# Tuning a minibinder against a DUF1569 protein

The starting design is a helical minibinder of 93 residues, and its target is a DUF1569 domain-containing protein from a Bryobacteraceae bacterium.

Target sequence: MKSLSDPQHRVAIVERIKTVHPESRAVWGRMNAHQMLCHCTDAFRVAFGEKTVSPAPWPIPGRLLKLGALWFPVAWPKNVATRPEIDQAGGAGTNPTDFTLDRRKLIGSLDRFCRTDLELAGAVHPIFGSMSSADWKRWAWLHLDHHLRQFGC

Starting binder: MTPEERKARARVIAAGLLALAVVAGRKAEATGKHNPELDELEALLKKFPKDVLEEILEFAQDQLADMDEGDDPELYAGVKTMIKVLKKVIASQ

In silico complex, binder last:
Amino acid sequence: MKSLSDPQHRVAIVERIKTVHPESRAVWGRMNAHQMLCHCTDAFRVAFGEKTVSPAPWPIPGRLLKLGALWFPVAWPKNVATRPEIDQAGGAGTNPTDFTLDRRKLIGSLDRFCRTDLELAGAVHPIFGSMSSADWKRWAWLHLDHHLRQFGC
Amino acid sequence: MTPEERKARARVIAAGLLALAVVAGRKAEATGKHNPELDELEALLKKFPKDVLEEILEFAQDQLADMDEGDDPELYAGVKTMIKVLKKVIASQ
């Protein structure tokens, strides 16, 4: 399974981020490409505990959602509503500023994420709850891959 | 909520319960007996309104129709188990 634990997967996902263009078209959802870059950066801020996200509205234990989302061979569903605090298309997600700067911020956040042991830091995912270091690295790859595929990247 | 967002919800719920459904189905197949994972799956599904359960069922049935049992027998059996429990819960409402 692909994960940011693997340096080859890290390099590949960074190169995919670099292919994102201001005119890249969404295959699904309401975000534009610039908003997607800001959304992914906000997701890293949530992982670092720098942004707070309301709980998911589903009555399923976070541990089960985690197992299904991260460790089963099923692609993440398109068009899942994001939490409003990191929603760029109609919520309180961080607004785009400069495309080149905002792409650079995402790559920097990814680099910081790969250098940080979030399990040791006691970080908790707002939907999945407790996360191992392997869970965090798997989540980050899946989340980035999902949104990059959303824009054909 | 748009139709696409309702479908995505059903897929997330199904994915979140699939690991439990696989374990429950494997245990039932090995022992022929009821097990705590089946009880937990049923209890979680009972928390949803009927219209949500019907959306989850539709998705699970579509997924099963696209699957080849030979490719992943345990996953295939897990999806079948989820469908069985969904039908039971819907019928009880």
């Amino acid at each position: 399974m692909k994960s940011l634990s693997d340096p080859q997967h890290r390099v590949a996902i960074v190169e995919r981020i670099k292919t994102v263009h201001p005119e890249s078209r969404a295959v699904w959802g309401r975000m534009n490409a610039h908003q997607m870059l800001c959304h992914c950066t906000d997701a890293f801020r949530v992982a670092f505990g720098e942004k707070t996200v309301s709980p998911a509205p589903w009555p399923i234990p976070g541990r089960l959602l985690k197992l299904g989302a991260l460790w089963f061979p099923v692609a993440w569903p398109k068009n899942v509503a994001t939490r409003p605090e990191i929603d760029q298309a109609g919520g309180a997600g961080t607004n785009p500023t400069d495309f080149t700067l905002d792409r650079r911020k995402l790559i920097g956040s990814l680099d910081r994420f790969c250098r940080t042991d979030l399990e040791l830091a006691g970080a908790v995912h707002p939907i999945f709850g407790s996360m191992s270091s392997a869970d965090w690295k798997r989540w980050a790859w899946l989340h980035l891959d999902h949104h990059l595929r959303q824009f054909g990247c | 909520m748009t139709p696409e967002e309702r479908k995505a919800r059903a897929r997330v719920i199904a994915a979140g319960l699939l690991a439990l459904a696989v374990v429950a189905g494997r245990k039932a197949e090995a022992t022929g007996k009821h097990n705590p994972e089946l009880d937990e799956l049923e209890a979680l599904l009972k928390k949803f309104p009927k219209d949500v359960l019907e959306e989850i069922l539709e998705f699970a049935q579509d997924q099963l129709a696209d699957m080849d049992e030979g490719d992943d027998p345990e996953l295939y059996a897990g999806v079948k188990t989820m469908i069985k429990v969904l039908k039971k819960v819907i019928a009880s409402q």

The binder lays its first helix along a largely nonpolar stretch of the target, a short helix flanked by proline-rich loops. Binder Ala8, Arg11 and Val12 meet target Trp58, Pro77 and Val80, while Ile13 and Leu17 rest on target Ile60. Further along, Leu18, Ala19, Leu20 and Val22 cover target Leu64, Leu67 and Phe72, and Leu75 reaches the same phenylalanine from the binder's fourth helix.

From the second helix and the loop after it, binder Leu44, Lys47 and Phe48 line target Pro59 to Pro61, and Glu40 forms a salt bridge with target Arg63.

All structures and binding effects here are computed, not measured. Each mutant is built on the best design so far, called the reference, and compared with it.

## 1. Positions 19 and 44

After changing alanine 19 to aspartate and leucine 44 to valine, the target is predicted to be bound far worse than by the reference. No reliable pose emerges. Ala19 sits against target Leu67 and Phe72, where a charge would be costly to bury, and valine may fall short of target Pro61, which Leu44 touches. Either change could be responsible.

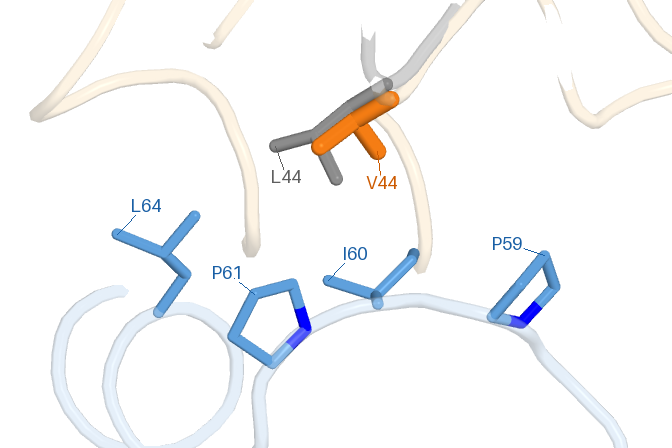
Leucine 44 to valine beside target Pro59, Ile60, Pro61 and Leu64, with the old side chain gray, the new one orange and target residues blue. Throughout, dashed lines are the polar contacts of just the one model drawn; the text goes by what most predictions agree on, which may be fewer bonds.

## 2. Position 41

One change is made to the binder: leucine 41 to phenylalanine. The predicted outcome for binding is a steep decline, with no dependable placement on the target. Leu41, in the second helix, has no steady target contact, so the interface offers no explanation. The larger ring may disturb the binder's own packing.

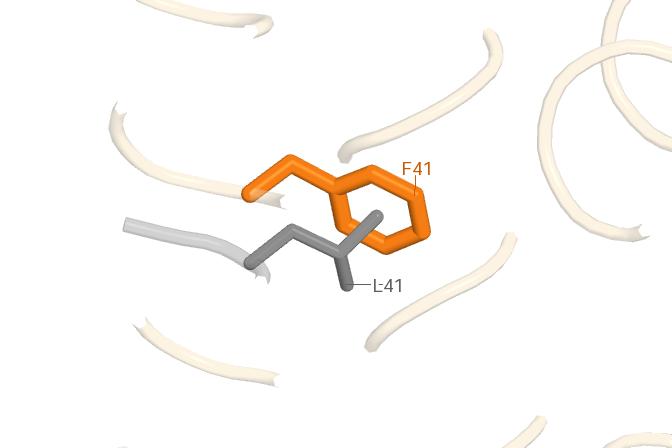
Leucine 41 to phenylalanine, with no target residue near enough to draw.

## 3. Position 40

Per the model, glutamate 40 to tryptophan probably impairs recognition of the target severely. The complex becomes uncertain. Tryptophan cannot replace the salt bridge to target Arg63 and needs much more room, either of which could matter.

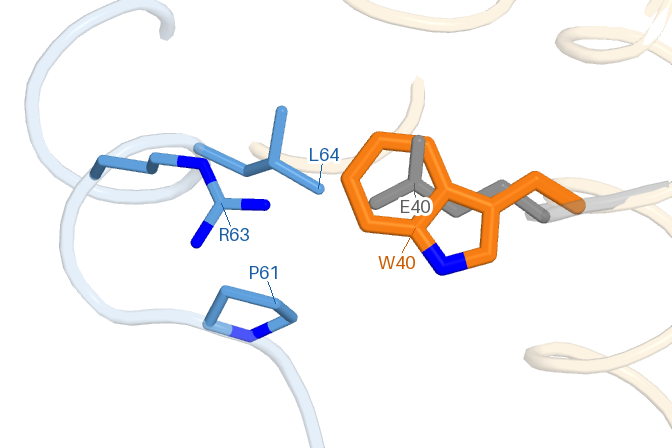
Glutamate 40 to tryptophan near target Pro61, Arg63 and Leu64.

## 4. Positions 8 and 44

Following alanine 8 to arginine and leucine 44 to aspartate, the target is expected to be held far less well, and no trustworthy pose is found. In the reference these residues touch target Val80 and Pro61, respectively. Both changes put charge at a nonpolar contact, and their effects cannot be separated.

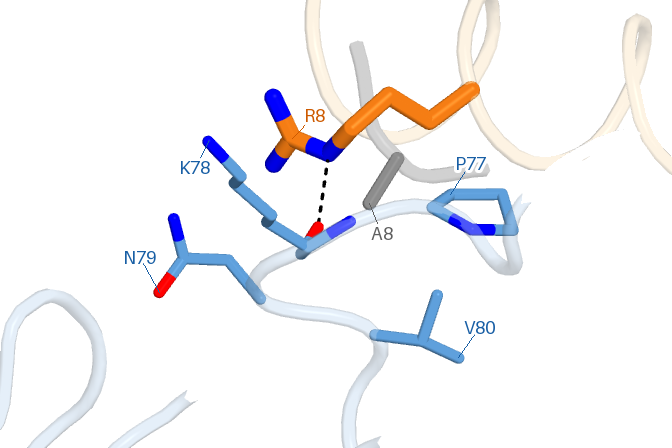
Alanine 8 to arginine beside target Pro77, Lys78, Asn79 and Val80.

## 5. Position 15

The binder receives the change alanine 15 to methionine. The computed result is a large improvement in binding. Alanine only grazes target Gly68, whereas methionine lies against Gly68, Ala69, Val74, Trp76 and Pro77. Its long, flexible, nonpolar side chain appears to fill a hollow that alanine leaves open.

Binder Glu5 also gains target Ala81, and binder Arg9 settles on target Trp58 while hydrogen bonding to the backbone of Pro57. Binder Leu18 and Lys47 lose their contacts. This mutant becomes the reference.

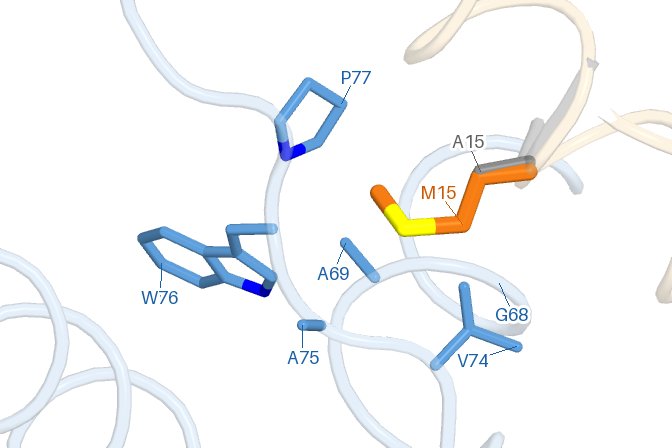
Alanine 15 to methionine among target Gly68, Ala69, Val74, Ala75, Trp76 and Pro77.

## 6. Position 9

According to the model, arginine 9 to glutamate probably leaves recognition of the target intact. The hydrogen bond to the backbone of target Pro57 gives way to one with target Trp58, and the side chain still leans on that ring. Either charge seems acceptable from a long polar residue here. The reference keeps arginine.

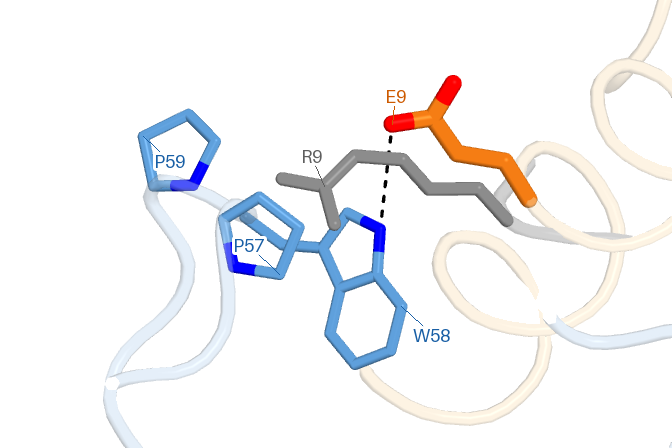
Arginine 9 to glutamate beside target Pro57, Trp58 and Pro59.

## 7. Position 44

With leucine 44 changed to glycine, the target is predicted to be bound worse than by the reference. The contact with target Pro61 disappears, and binder Phe48 loses target Ile60. Leucine probably supports this flank of the interface, and glycine may also loosen the second helix.

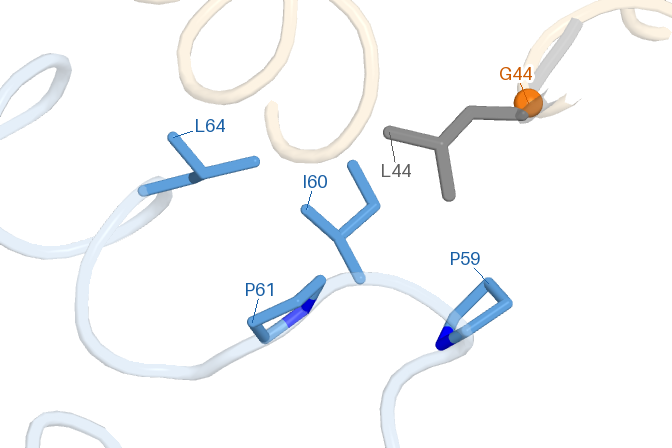
Leucine 44 to glycine near target Pro59, Ile60, Pro61 and Leu64.

## 8. Positions 8 and 12

Two changes are made: alanine 8 to aspartate and valine 12 to aspartate. Predicted binding declines sharply, leaving no credible pose. In the reference, Ala8 touches target Asn79 and Val80, and Val12 nestles among target Trp58, Pro77 and Val80. Two carboxylates would probably shed water here with little compensation, though their individual shares are unknown.

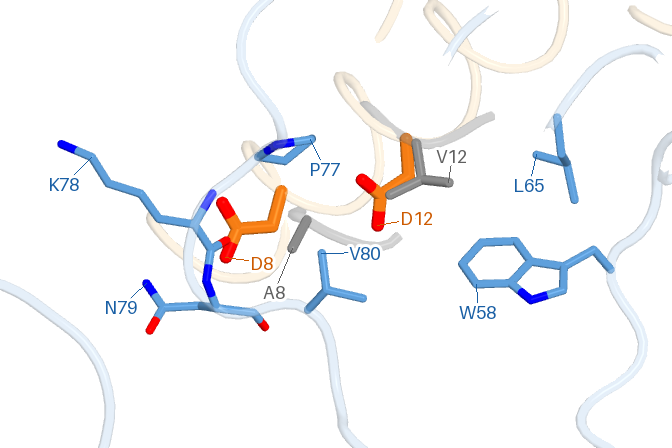
Alanine 8 and valine 12 to aspartate, laid onto the reference pose near target Trp58, Leu65, Pro77 and Val80.

## 9. Position 17

In the model, leucine 17 to tyrosine probably does great harm to recognition of the target. Tyrosine keeps the contact with target Ile60 and even adds a hydrogen bond to the backbone of target Pro59. However, binder Glu5, Met15 and Phe48 lose target Ala81, Trp76 and Ile60, respectively. The ring may shift the fit at a cost that one hydrogen bond cannot repay.

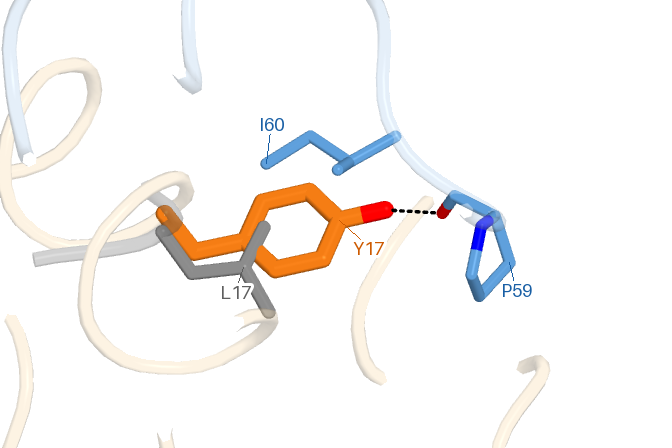
Leucine 17 to tyrosine beside target Pro59 and Ile60.

## 10. Positions 13 and 75

Following isoleucine 13 to valine and leucine 75 to isoleucine, the target is expected to be bound better than by the reference. Both positions keep their partners: target Trp58, Pro59 and Ile60 for the first, and Phe72 and Pro73 for the second.

Around them, binder Leu18, Leu44 and Gln63 gain target Phe72, Ile60 and Val74, respectively, while binder Val12 and Met15 give up some contacts. This suggests a subtle reseating, which this mutant alone cannot assign to either change. Both are carried into the new reference.

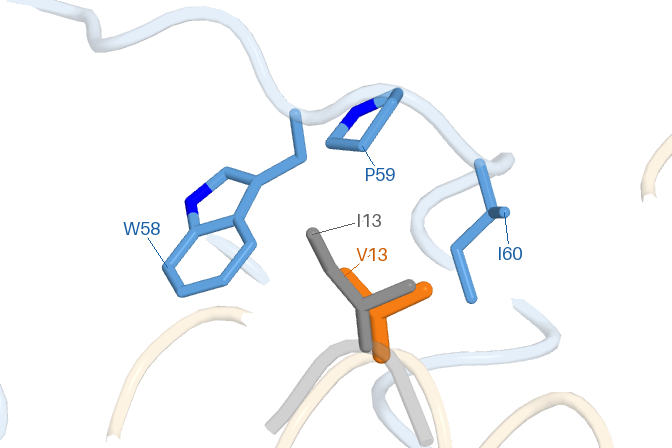
Isoleucine 13 to valine against target Trp58, Pro59 and Ile60.

## 11. Positions 55 and 75

The binder takes glutamate 55 to leucine and isoleucine 75 back to leucine. The modelled outcome for binding is a decline. Position 55, in the third helix, has no steady target contact with either residue. Leu75 still touches target Phe72 and Pro73, but the contacts just gained by binder Leu18, Leu44 and Gln63 vanish. That casts suspicion on position 75 without isolating it.

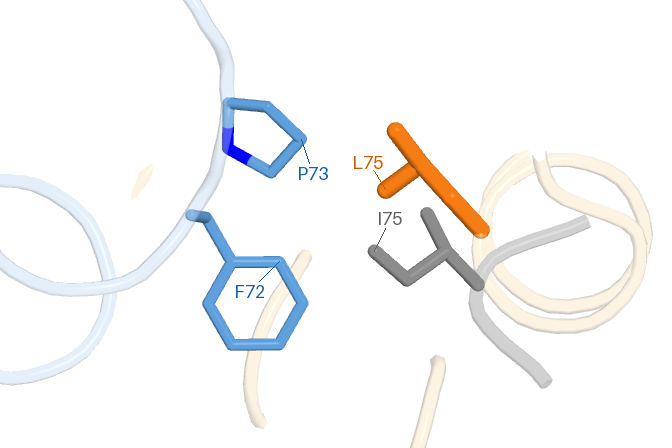
Isoleucine 75 to leucine beside target Phe72 and Pro73.

## 12. Positions 11 and 13

Per the model, arginine 11 to glutamine together with valine 13 back to isoleucine probably impairs recognition of the target. Glutamine preserves the contact with target Pro77, but position 13 loses target Pro59. Nearby, binder Glu5 leaves target Ala81 and binder Arg9 drops its backbone hydrogen bond. The start of the helix appears to sit differently, through one change or both.

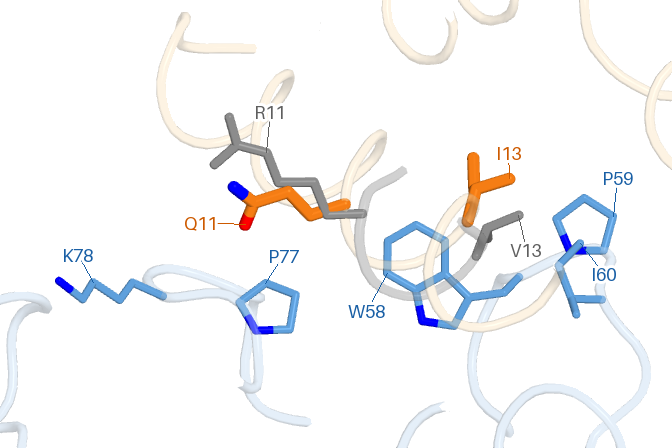
Valine 13 to isoleucine and arginine 11 to glutamine near target Trp58, Pro59, Ile60, Pro77 and Lys78.

## 13. Position 13

After valine 13 to isoleucine alone, the target is predicted to be bound less well. Isoleucine touches the same target Trp58, Pro59 and Ile60. Binder Leu18 loses target Phe72, while Val12 and Met15 recover earlier contacts, so the contacts give no clear explanation. Valine does earn its place, perhaps because one carbon fewer suits the space against this loop.

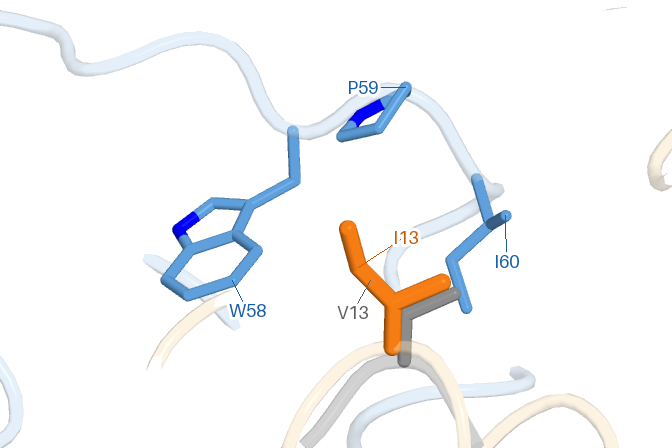
Valine 13 to isoleucine against target Trp58, Pro59 and Ile60.

## 14. Position 11

A single change is made: arginine 11 to glutamine. Computed binding stays about the same. Both side chains rest on target Pro77, so the positive charge seems dispensable, and the decline in mutant 12 probably comes from position 13. The reference retains arginine.

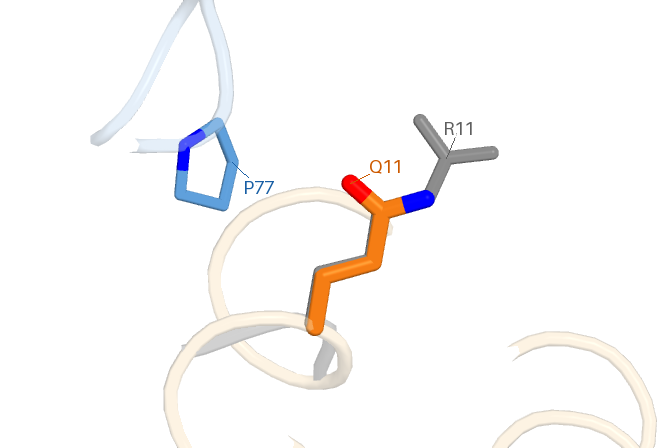
Arginine 11 to glutamine beside target Pro77.

## 15. Positions 20 and 63

By the model's account, leucine 20 to valine with glutamine 63 to tryptophan probably weakens recognition of the target greatly. The positions still touch target Leu64 and Val74, respectively, but binder Glu5, Arg9 and Val13 lose their links to target Ala81, Pro57 and Pro59. Shrinking one support while enlarging another may tilt the binder, though neither change is tested alone.

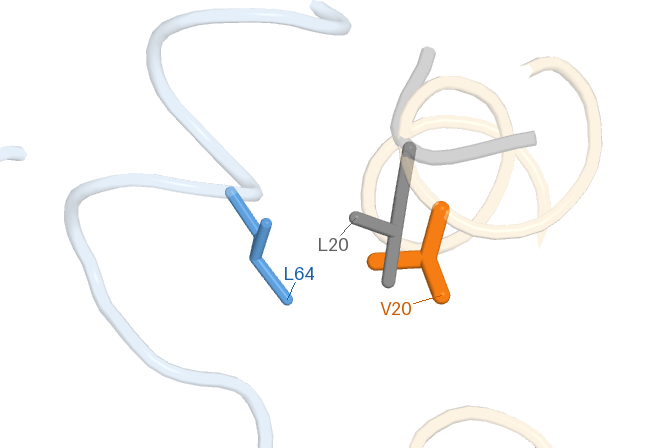
Leucine 20 to valine beside target Leu64.

## 16. Position 55

Following glutamate 55 to leucine alone, the target is expected to be bound about as well as by the reference, so the change is not kept. Neither side chain makes steady contact with the target. This points to the return of leucine at position 75 as the cause of the decline in mutant 11, with isoleucine's branching perhaps better suited to target Phe72 and Pro73.

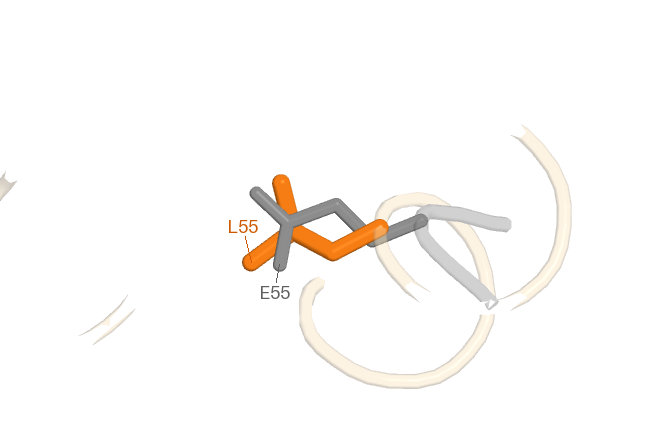
Glutamate 55 to leucine, with no target residue within drawing range.

## What this target wants from a binder

The best design is mutant 10, which carries alanine 15 to methionine, isoleucine 13 to valine and leucine 75 to isoleucine. It is predicted to bind far better than the start, with a confidently modelled interface.

Final binder: MTPEERKARARVVAMGLLALAVVAGRKAEATGKHNPELDELEALLKKFPKDVLEEILEFAQDQLADMDEGDDPEIYAGVKTMIKVLKKVIASQ

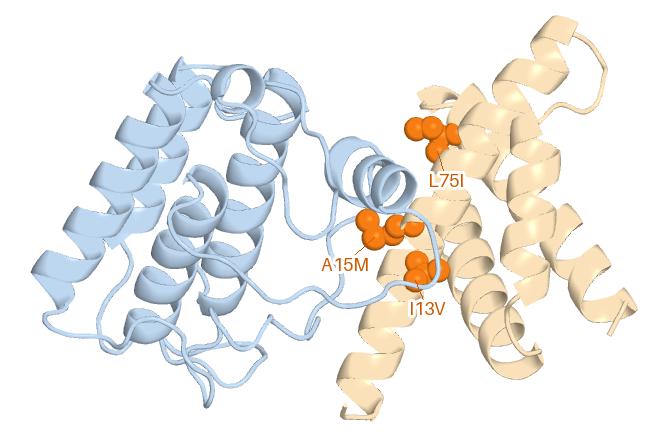
The final complex, with the target pale blue, the binder pale orange and the side chains that differ from the start as orange spheres.

The predictions favor a closely fitted, mostly nonpolar face on the binder's first helix. The largest gain comes from methionine at position 15, reaching target Gly68, Val74 and Pro77. Valine at 13 is preferred against target Trp58 to Ile60, and isoleucine at 75 appears preferred against target Phe72 and Pro73.

The predictions also support keeping binder Leu17 on target Ile60, Leu44 on target Ile60 and Pro61, and Glu40 paired with target Arg63. Small nonpolar residues at binder positions 8, 12 and 19, along with Leu20 and Gln63, are sensible to retain, although the evidence comes only from paired changes. Positions 9 and 11 accept the other long polar residues tried, and position 55 tolerates leucine.

The things to avoid, by these predictions, are charges at the nonpolar contacts, glycine at position 44, and aromatic rings at positions 17, 40 and 41, even where the residue does not touch the target.